# Refining a minibinder against a bacterial DUF3990 protein

The target is a bacterial DUF3990 domain-containing protein.

Target sequence: MGKSWENLFAKEPLHLYHGSNVVVENPRIIKQDRYLDFGFGFYTTTNSAQAKSFAKKVAERRKVGQPVVNKYILSKSEELMQCSLLTFEYANESWLDFVSANRNGVYAGDKFDLIFGSVADDSVYQTLTLYETGLLNKAQTIEALKIKKLFNQLVFTSEKALACLQFEGWERI

Starting binder: QEDRIEIIKYLLIFVQSIEYEYREIAAAAQEEDDDDEEEEAIAEAYWKLIQELIRLIRELIQQ

Modelled complex:
């Protein structure tokens, strides 16, 4: 299913970002029924520009705080290596099945502590909607996704995994 | 029929705009002091609406 930890830490340490309306020194998994691509969890990105854009949207919507990019480091550790990791290198059939099940609220497979993979920009979500309505079949959807710009997110779906994440600072946008 | 195709096109545009709003709300991480029942209710309403619209489009395609 997933790939080895070797691919995740090809360049150590991993620098991660989270956009918000507040400084988040101690992120938590507070369960809510939200049907996102990789399920419910603490979403981080390797792309600081994406975190900046998200921070602005959240601060504008909530009307409290200010746009903030939170910065974290994830390093190899024995604790982290004991976590279960699911990885997707690209938007393949397994990715599409996983994302579709989560978005529809019907995922019932194995639980993971961390999920690393490509996530959608707005145009990828448009393609996923076409798949979900039946206008595209699976093969057509995967082919359409090959030409989309993708960037990686690392989603922390357990407190065990979050304990390995080190807060490094924040930047007001 | 052409009317059905135009309806499907409108519904696709509408669901995609709602899904954009839902994704932003739903992807906001729960911070330690982020306990907003209003925000959760809005996200749930959007998700339910998205599911209904997808079902409607699917039905229209199959006619």
């Amino acid at each position: 299913m997933g790939k080895s930890w070797e691919n995740l830490f090809a360049k150590e340490p991993l620098h991660l970002y989270h956009g918000s309306n507040v400084v988040v020194e101690n992120p938590r998994i507070i369960k809510q029924d939200r049907y996102l691509d990789f399920g419910f969890g603490f979403y981080t990105t390797t792309n600081s520009a994406q975190a900046k854009s998200f921070a602005k949207k959240v601060a504008e919507r909530r009307k409290v705080g200010q746009p903030v990019v939170n910065k974290y480091i994830l390093s190899k550790s024995e604790e982290l290596m004991q976590c279960s990791l699911l990885t997707f290198e690209y938007a393949n059939e397994s990715w599409l099945d996983f994302v579709s099940a989560n978005r529809n609220g019907v995922y019932a497979g194995d639980k993971f502590d961390l999920i690393f993979g490509s996530v959608a920009d707005d145009s990828v979500y448009q393609t996923l909607t076409l798949y979900e309505t039946g206008l595209l079949n699976k093969a057509q959807t995967i082919e359409a996704l090959k030409i989309k710009k993708l960037f990686n997110q690392l989603v922390f779906t357990s407190e065990k995994a979050l304990a390995c994440l080190q807060f490094e600072g924040w930047e007001r946008i | 029929q052409e009317d059905r195709i135009e309806i499907i096109k409108y519904l696709l545009i509408f669901v995609q705009s709602i899904e954009y709003e839902y994704r932003e709300i739903a992807a906001a991480a729960q911070e330690e002091d982020d306990d907003d029942e209003e925000e959760e209710a809005i996200a749930e309403a959007y998700w339910k609406l998205i599911q209904e619209l997808i079902r409607l489009i699917r039905e229209l395609i199959q006619q």

All structures and binding effects here are computed predictions, not experimental measurements.

## Step 1: p.Gln16Tyr + p.Ile54Lys

In the binder's first helix, Gln16 rests against target Gln126 and Thr129; in its second, Ile54 meets target Glu132 and Thr133. The variant ranks higher than the start and becomes the current lead.

Tyr16 keeps the same partners, while Lys54 adds a salt bridge to Glu132 despite the nearby positive charge of target Arg103. Charge pairing, the broader aromatic surface or both may be responsible.

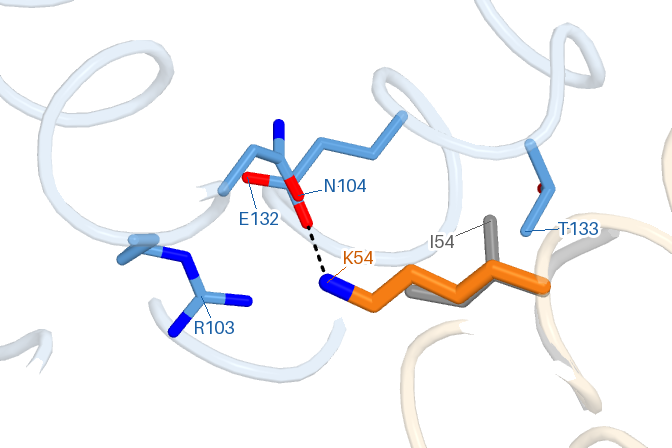
p.Ile54Lys (old side chain gray, new orange) beside target Arg103, Glu132 and Thr133 (blue). In every panel, a dashed line is a polar contact in that particular model; the description keeps to bonds found in a majority of the models.

## Step 2: p.Glu31Thr + p.Ala43Trp + p.Trp47Phe

Glu31, ending the first helix, hydrogen-bonds to target His18 and Ser20 and pairs with Arg62. Ala43 touches target Arg34, and Trp47 contacts target Tyr35, Asn104 and the Arg103 backbone. Predicted binding is greatly reduced.

Thr31 loses its polar contacts, Trp43 still meets Arg34, and Phe47 packs but cannot donate tryptophan's hydrogen bond. Lost bonds or added bulk could explain the drop.

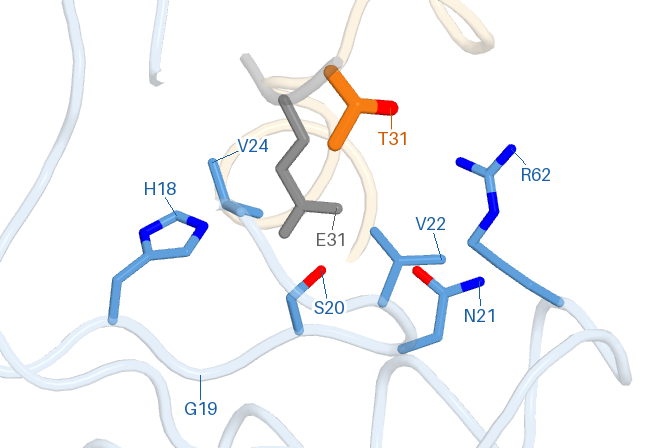
p.Glu31Thr near target His18, Ser20 and Arg62.

## Step 3: p.Glu31Asp + p.Asp35Phe + p.Ile61Val

Glu31 engages target His18, Ser20 and Arg62, loop residue Asp35 has no lasting partner, and Ile61 touches target Thr133 and Leu135. The combination is expected to help and becomes the current lead.

Asp31 preserves the hydrogen bonds, Phe35 reaches target Gln32, and Val61 retains Leu135. Extra loop packing may contribute, though no change is isolated.

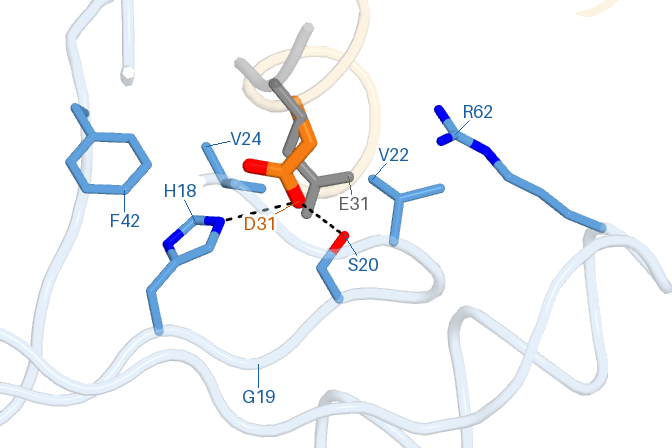
p.Glu31Asp near target His18, Ser20 and Val24.

## Step 4: p.Ala26Glu + p.Asp33Glu

Ala26, in the first helix, lies against target Arg34 and Leu36; loop residue Asp33 grazes target Arg28 and Ile30. Predicted binding is essentially unchanged, so the current lead stays.

Glu26 keeps alanine's partners and Glu33 has none. Binder Asp31 loses its hydrogen bonds, perhaps offset by new contacts with target Arg34 and Tyr35.

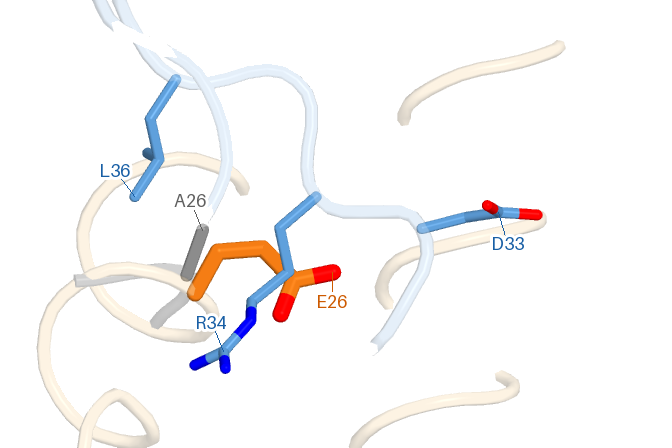
p.Ala26Glu beside target Arg34 and Leu36.

## Step 5: p.Glu21Asp + p.Glu32Thr + p.Asp34Glu

Binder Glu21 and Asp34 lack stable contacts, whereas loop residue Glu32 forms a salt bridge with target Arg62. The variant ranks about level and is set aside.

Asp21 skims target Arg61, Thr32 brushes target Ile30, and Glu34 remains free. The Arg62 bridge therefore seems dispensable.

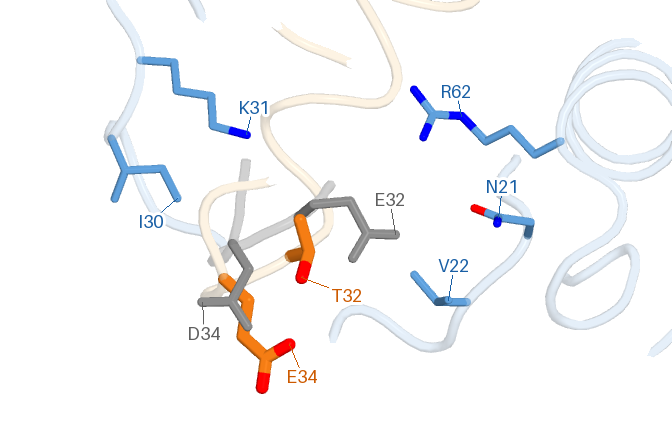
p.Glu32Thr + p.Asp34Glu near target Ile30 and Arg62.

## Step 6: p.Glu21Asp + p.Ala26Glu

These changes revisit the unengaged Glu21 and Ala26, which adjoins target Arg34 and Leu36. Together they are expected to hurt.

Asp21 finds no partner, Glu26 approaches target Asp37, and binder Asp31 loses its hydrogen bonds. Repulsion between acids is plausible in this pose, although each change was tolerated in another combination.

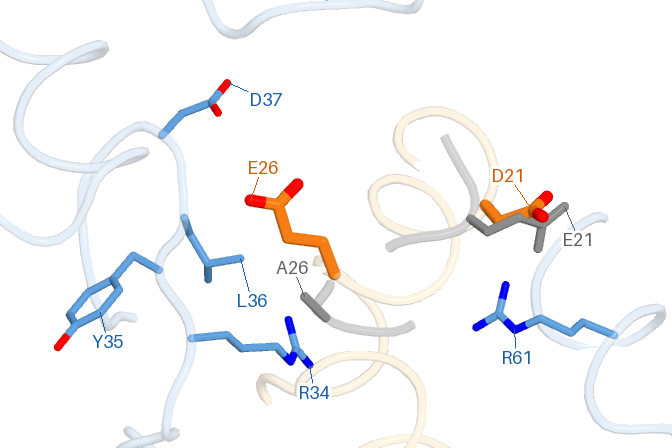
p.Glu21Asp + p.Ala26Glu with target Leu36, Asp37 and Arg61.

## Step 7: p.Gln1Ser + p.Phe14Met + p.Glu21Asp

Neither terminal Gln1 nor first-helix Phe14 and Glu21 consistently touch the target. The ranking hardly moves, and the current lead stands.

Ser1 and Met14 remain free. Asp21 gains a salt bridge to target Arg61, and binder Asp34 one to target Arg62, so the contacts do not explain the tie.

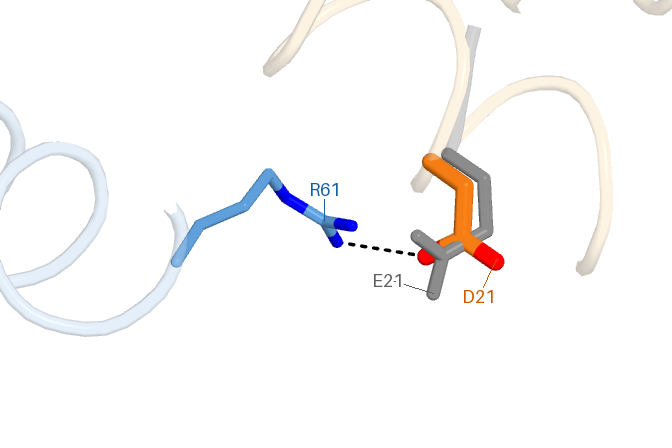
p.Glu21Asp beside target Arg61.

## Step 8: p.Ile25Gln + p.Glu32Tyr

Ile25, in the first helix, leans on target Arg61, and Glu32 pairs with target Arg62. This variant is expected to be a much weaker binder.

No reliable complex emerges, leaving the new contacts unknown. Losing a hydrophobic side chain or crowding the loop with a ring could be responsible.

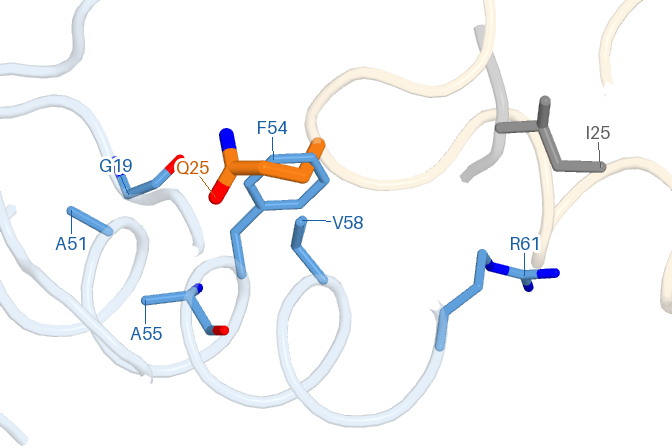
p.Ile25Gln, overlaid on the earlier pose, near target Phe54, Val58 and Arg61.

## Step 9: p.Glu21Asp + p.Glu24Leu + p.Ile25Thr

Glu21 is unengaged, Glu24 only grazes target Phe54, Lys57 and Arg61, and Ile25 contacts that same arginine. The result is far inferior by the score.

Again the binder cannot be placed with confidence. This step and the previous one both make position 25 polar, suggesting, without proving, that isoleucine matters.

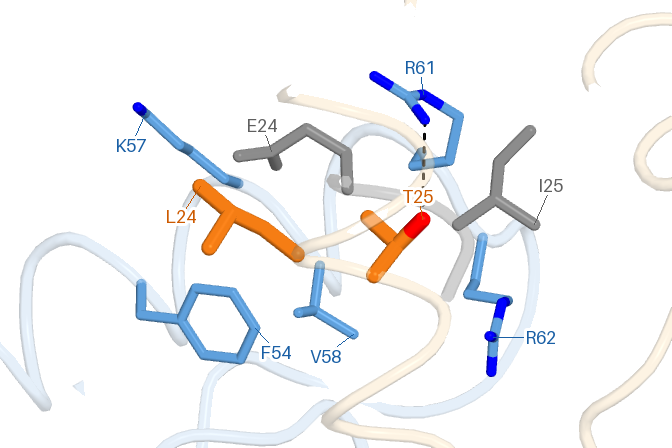
p.Glu24Leu + p.Ile25Thr near target Phe54, Val58 and Arg61.

## Step 10: p.Ala29Glu + p.Phe35Tyr

Ala29 lightly touches target Ile30, Gln32, Arg34 and Arg62, while Phe35 rests on Gln32. Predicted binding is about the same, and neither change is kept.

Glu29 forms a salt bridge with Arg34, and the new tyrosine shifts to Ile30. Lost hydrogen bonds at binder Asp31 may cancel the gain.

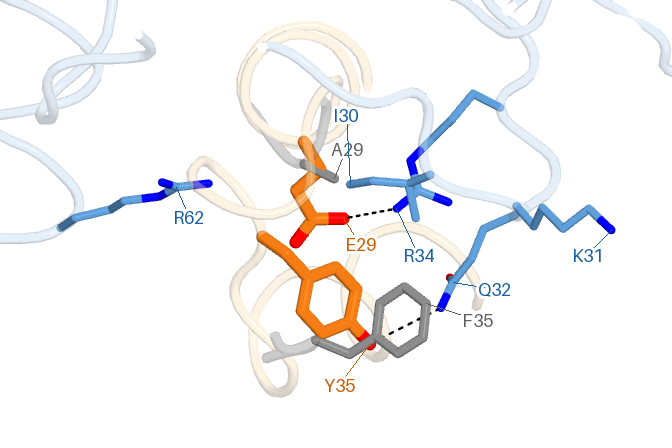
p.Ala29Glu + p.Phe35Tyr near target Ile30, Gln32 and Arg34.

## Step 11: p.Ala28Glu + p.Glu32Ala + p.Glu40Ala

Ala28 contacts target Val58 and Arg62, Glu32 pairs with Arg62, and second-helix Glu40 meets target Arg34. The variant roughly ties with the current lead, which stays.

Glu28 bridges to target Arg61, while the new alanines touch little or nothing. One charge pair may simply replace another.

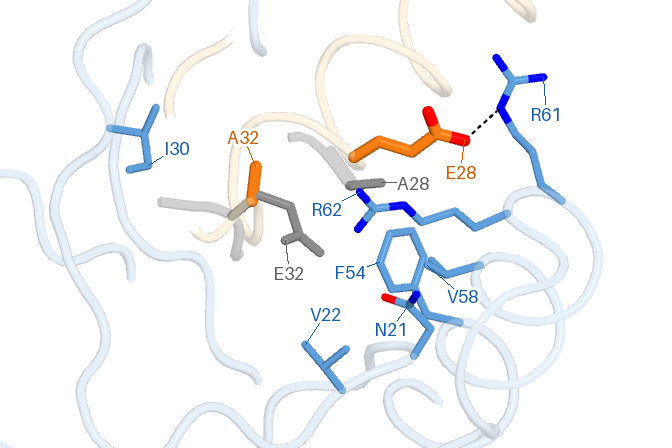
p.Ala28Glu + p.Glu32Ala near target Arg61 and Arg62.

## Step 12: p.Ala26Gly + p.Ala27Leu + p.Ile57Val

Ala26 adjoins target Arg34 and Leu36, Ala27 target Phe54, and Ile57 target Thr133. The changes are expected to make little difference and are dropped.

Leu27 additionally reaches target Tyr43 and Val57 keeps its partner, but Gly26 makes only faint contact. Packing gains and losses seem to balance.

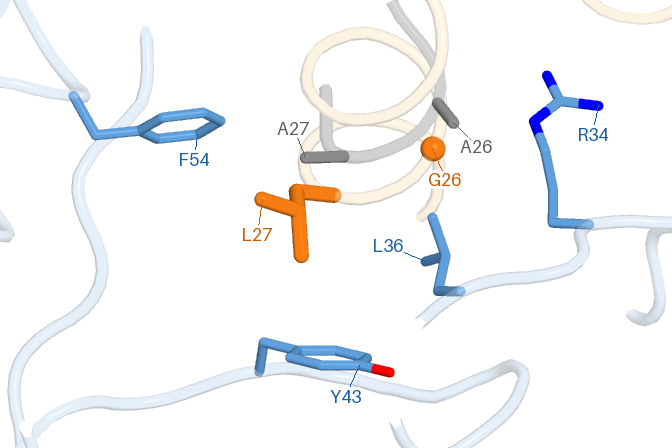
p.Ala26Gly + p.Ala27Leu near target Leu36, Tyr43 and Phe54.

## Step 13: p.Tyr20Trp + p.Glu40Asp

First-helix Tyr20 sits against target Asp122, and Glu40 against target Arg34. The variant ranks far lower.

Its pose is too uncertain to interpret. Tryptophan may be too bulky, or aspartate, a poor helix former, may unsettle the second helix.

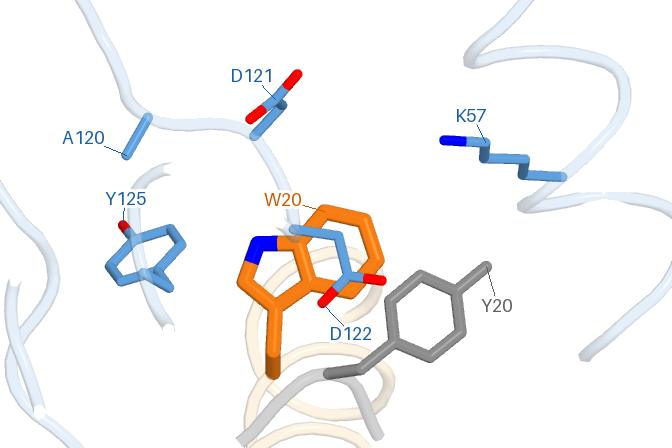
p.Tyr20Trp near target Lys57, Asp122 and Tyr125.

## Step 14: p.Ile7Arg + p.Glu24Leu + p.Ala26Glu

Ile7 has no stable partner, Glu24 skims target Phe54, Lys57 and Arg61, and Ala26 meets target Arg34 and Leu36. Predicted binding is improved, making this the current lead.

Arg7 remains free. Leu24 nestles among target Phe54, Lys57, Val58 and Arg61, whose ring and aliphatic carbons plausibly suit a hydrophobic residue. Glu26 now forms a salt bridge with Arg34. Both changes appeared earlier in variants that brought no gain, so their value probably depends on context, perhaps including retention of binder Ile25.

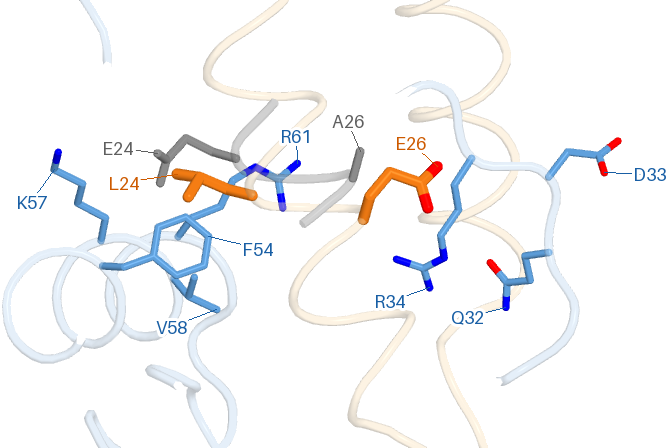
p.Glu24Leu + p.Ala26Glu with target Arg34, Phe54, Lys57, Val58 and Arg61.

## Step 15: p.Glu19Tyr + p.Tyr22Val + p.Glu32Tyr

Glu19 pairs with target Arg103, Tyr22 hydrogen-bonds to the target's Tyr35 backbone, and Glu32 engages target Asn21 and Arg62. These changes are expected to hurt considerably.

Tyr19 and Tyr32 form hydrogen bonds but no salt bridges, and Val22 loses contact. Because position 32 previously tolerated losing its charge, the likelier causes are the losses at 19 and 22 or tyrosine's bulk in the loop.

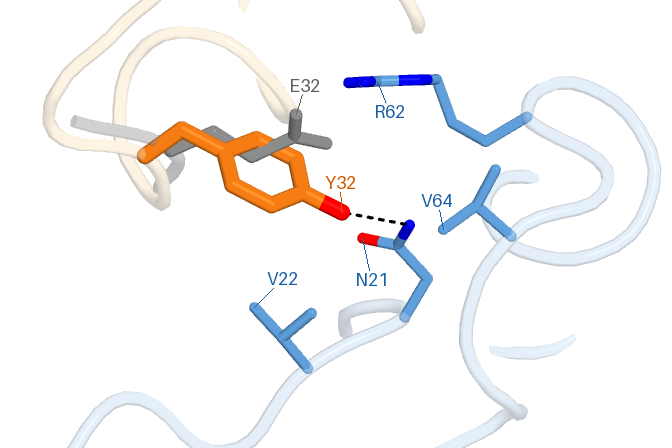
p.Glu32Tyr near target Asn21, Val22 and Arg62.

## Step 16: p.Val15Ser + p.Leu24Tyr + p.Glu32Lys

Val15 brushes target Thr129, Leu24 occupies the patch around target Phe54, and Glu32 engages target Asn21 and Arg62. The variant is inferior by the score.

Ser15 and Tyr24 keep the same partners, while Lys32 turns to target Ile30 and binder Ile25 loses target Arg61. Repulsion from Arg62 or crowding by the ring may contribute.

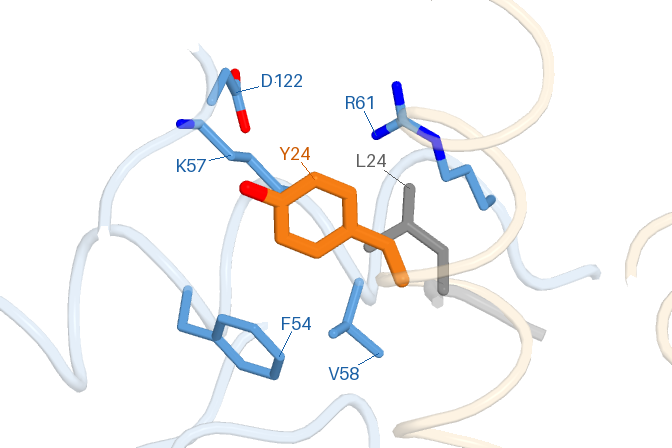
p.Leu24Tyr among target Phe54, Lys57, Val58 and Arg61.

## What the predictions favor

The best design comes from step 14 and ranks far higher than the start. It carries p.Ile7Arg + p.Gln16Tyr + p.Glu24Leu + p.Ala26Glu + p.Glu31Asp + p.Asp35Phe + p.Ile54Lys + p.Ile61Val.

Final binder: QEDRIERIKYLLIFVYSIEYEYRLIEAAAQDEDDFDEEEEAIAEAYWKLIQELKRLIRELVQQ

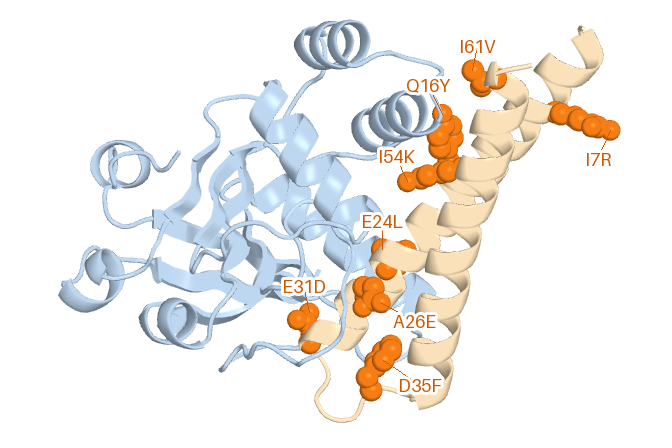
The final complex, with target pale blue, binder pale orange and changed side chains as orange spheres.

Because changes came in groups, preferences at single positions are inferences. On the binder's first helix, the predictions favor aliphatic residues at 24 and 25 against the target's Phe54–Arg61 stretch, tyrosines at 16, 20 and 22, and acids at 19 and 26 facing target Arg103 and Arg34. Aspartate at 31 suits target His18 and Ser20, though its hydrogen bonds can be traded for other contacts.

On the second helix, they favor tryptophan at 47 for packing and hydrogen bonding, lysine at 54 opposite target Glu132, and an aliphatic residue at 61 beside target Leu135.

They disfavor combinations that place polar residues at 25, tyrosine or lysine at 32, or tryptophan at 20 with aspartate at 40. Extra salt bridges do not reliably improve predicted binding.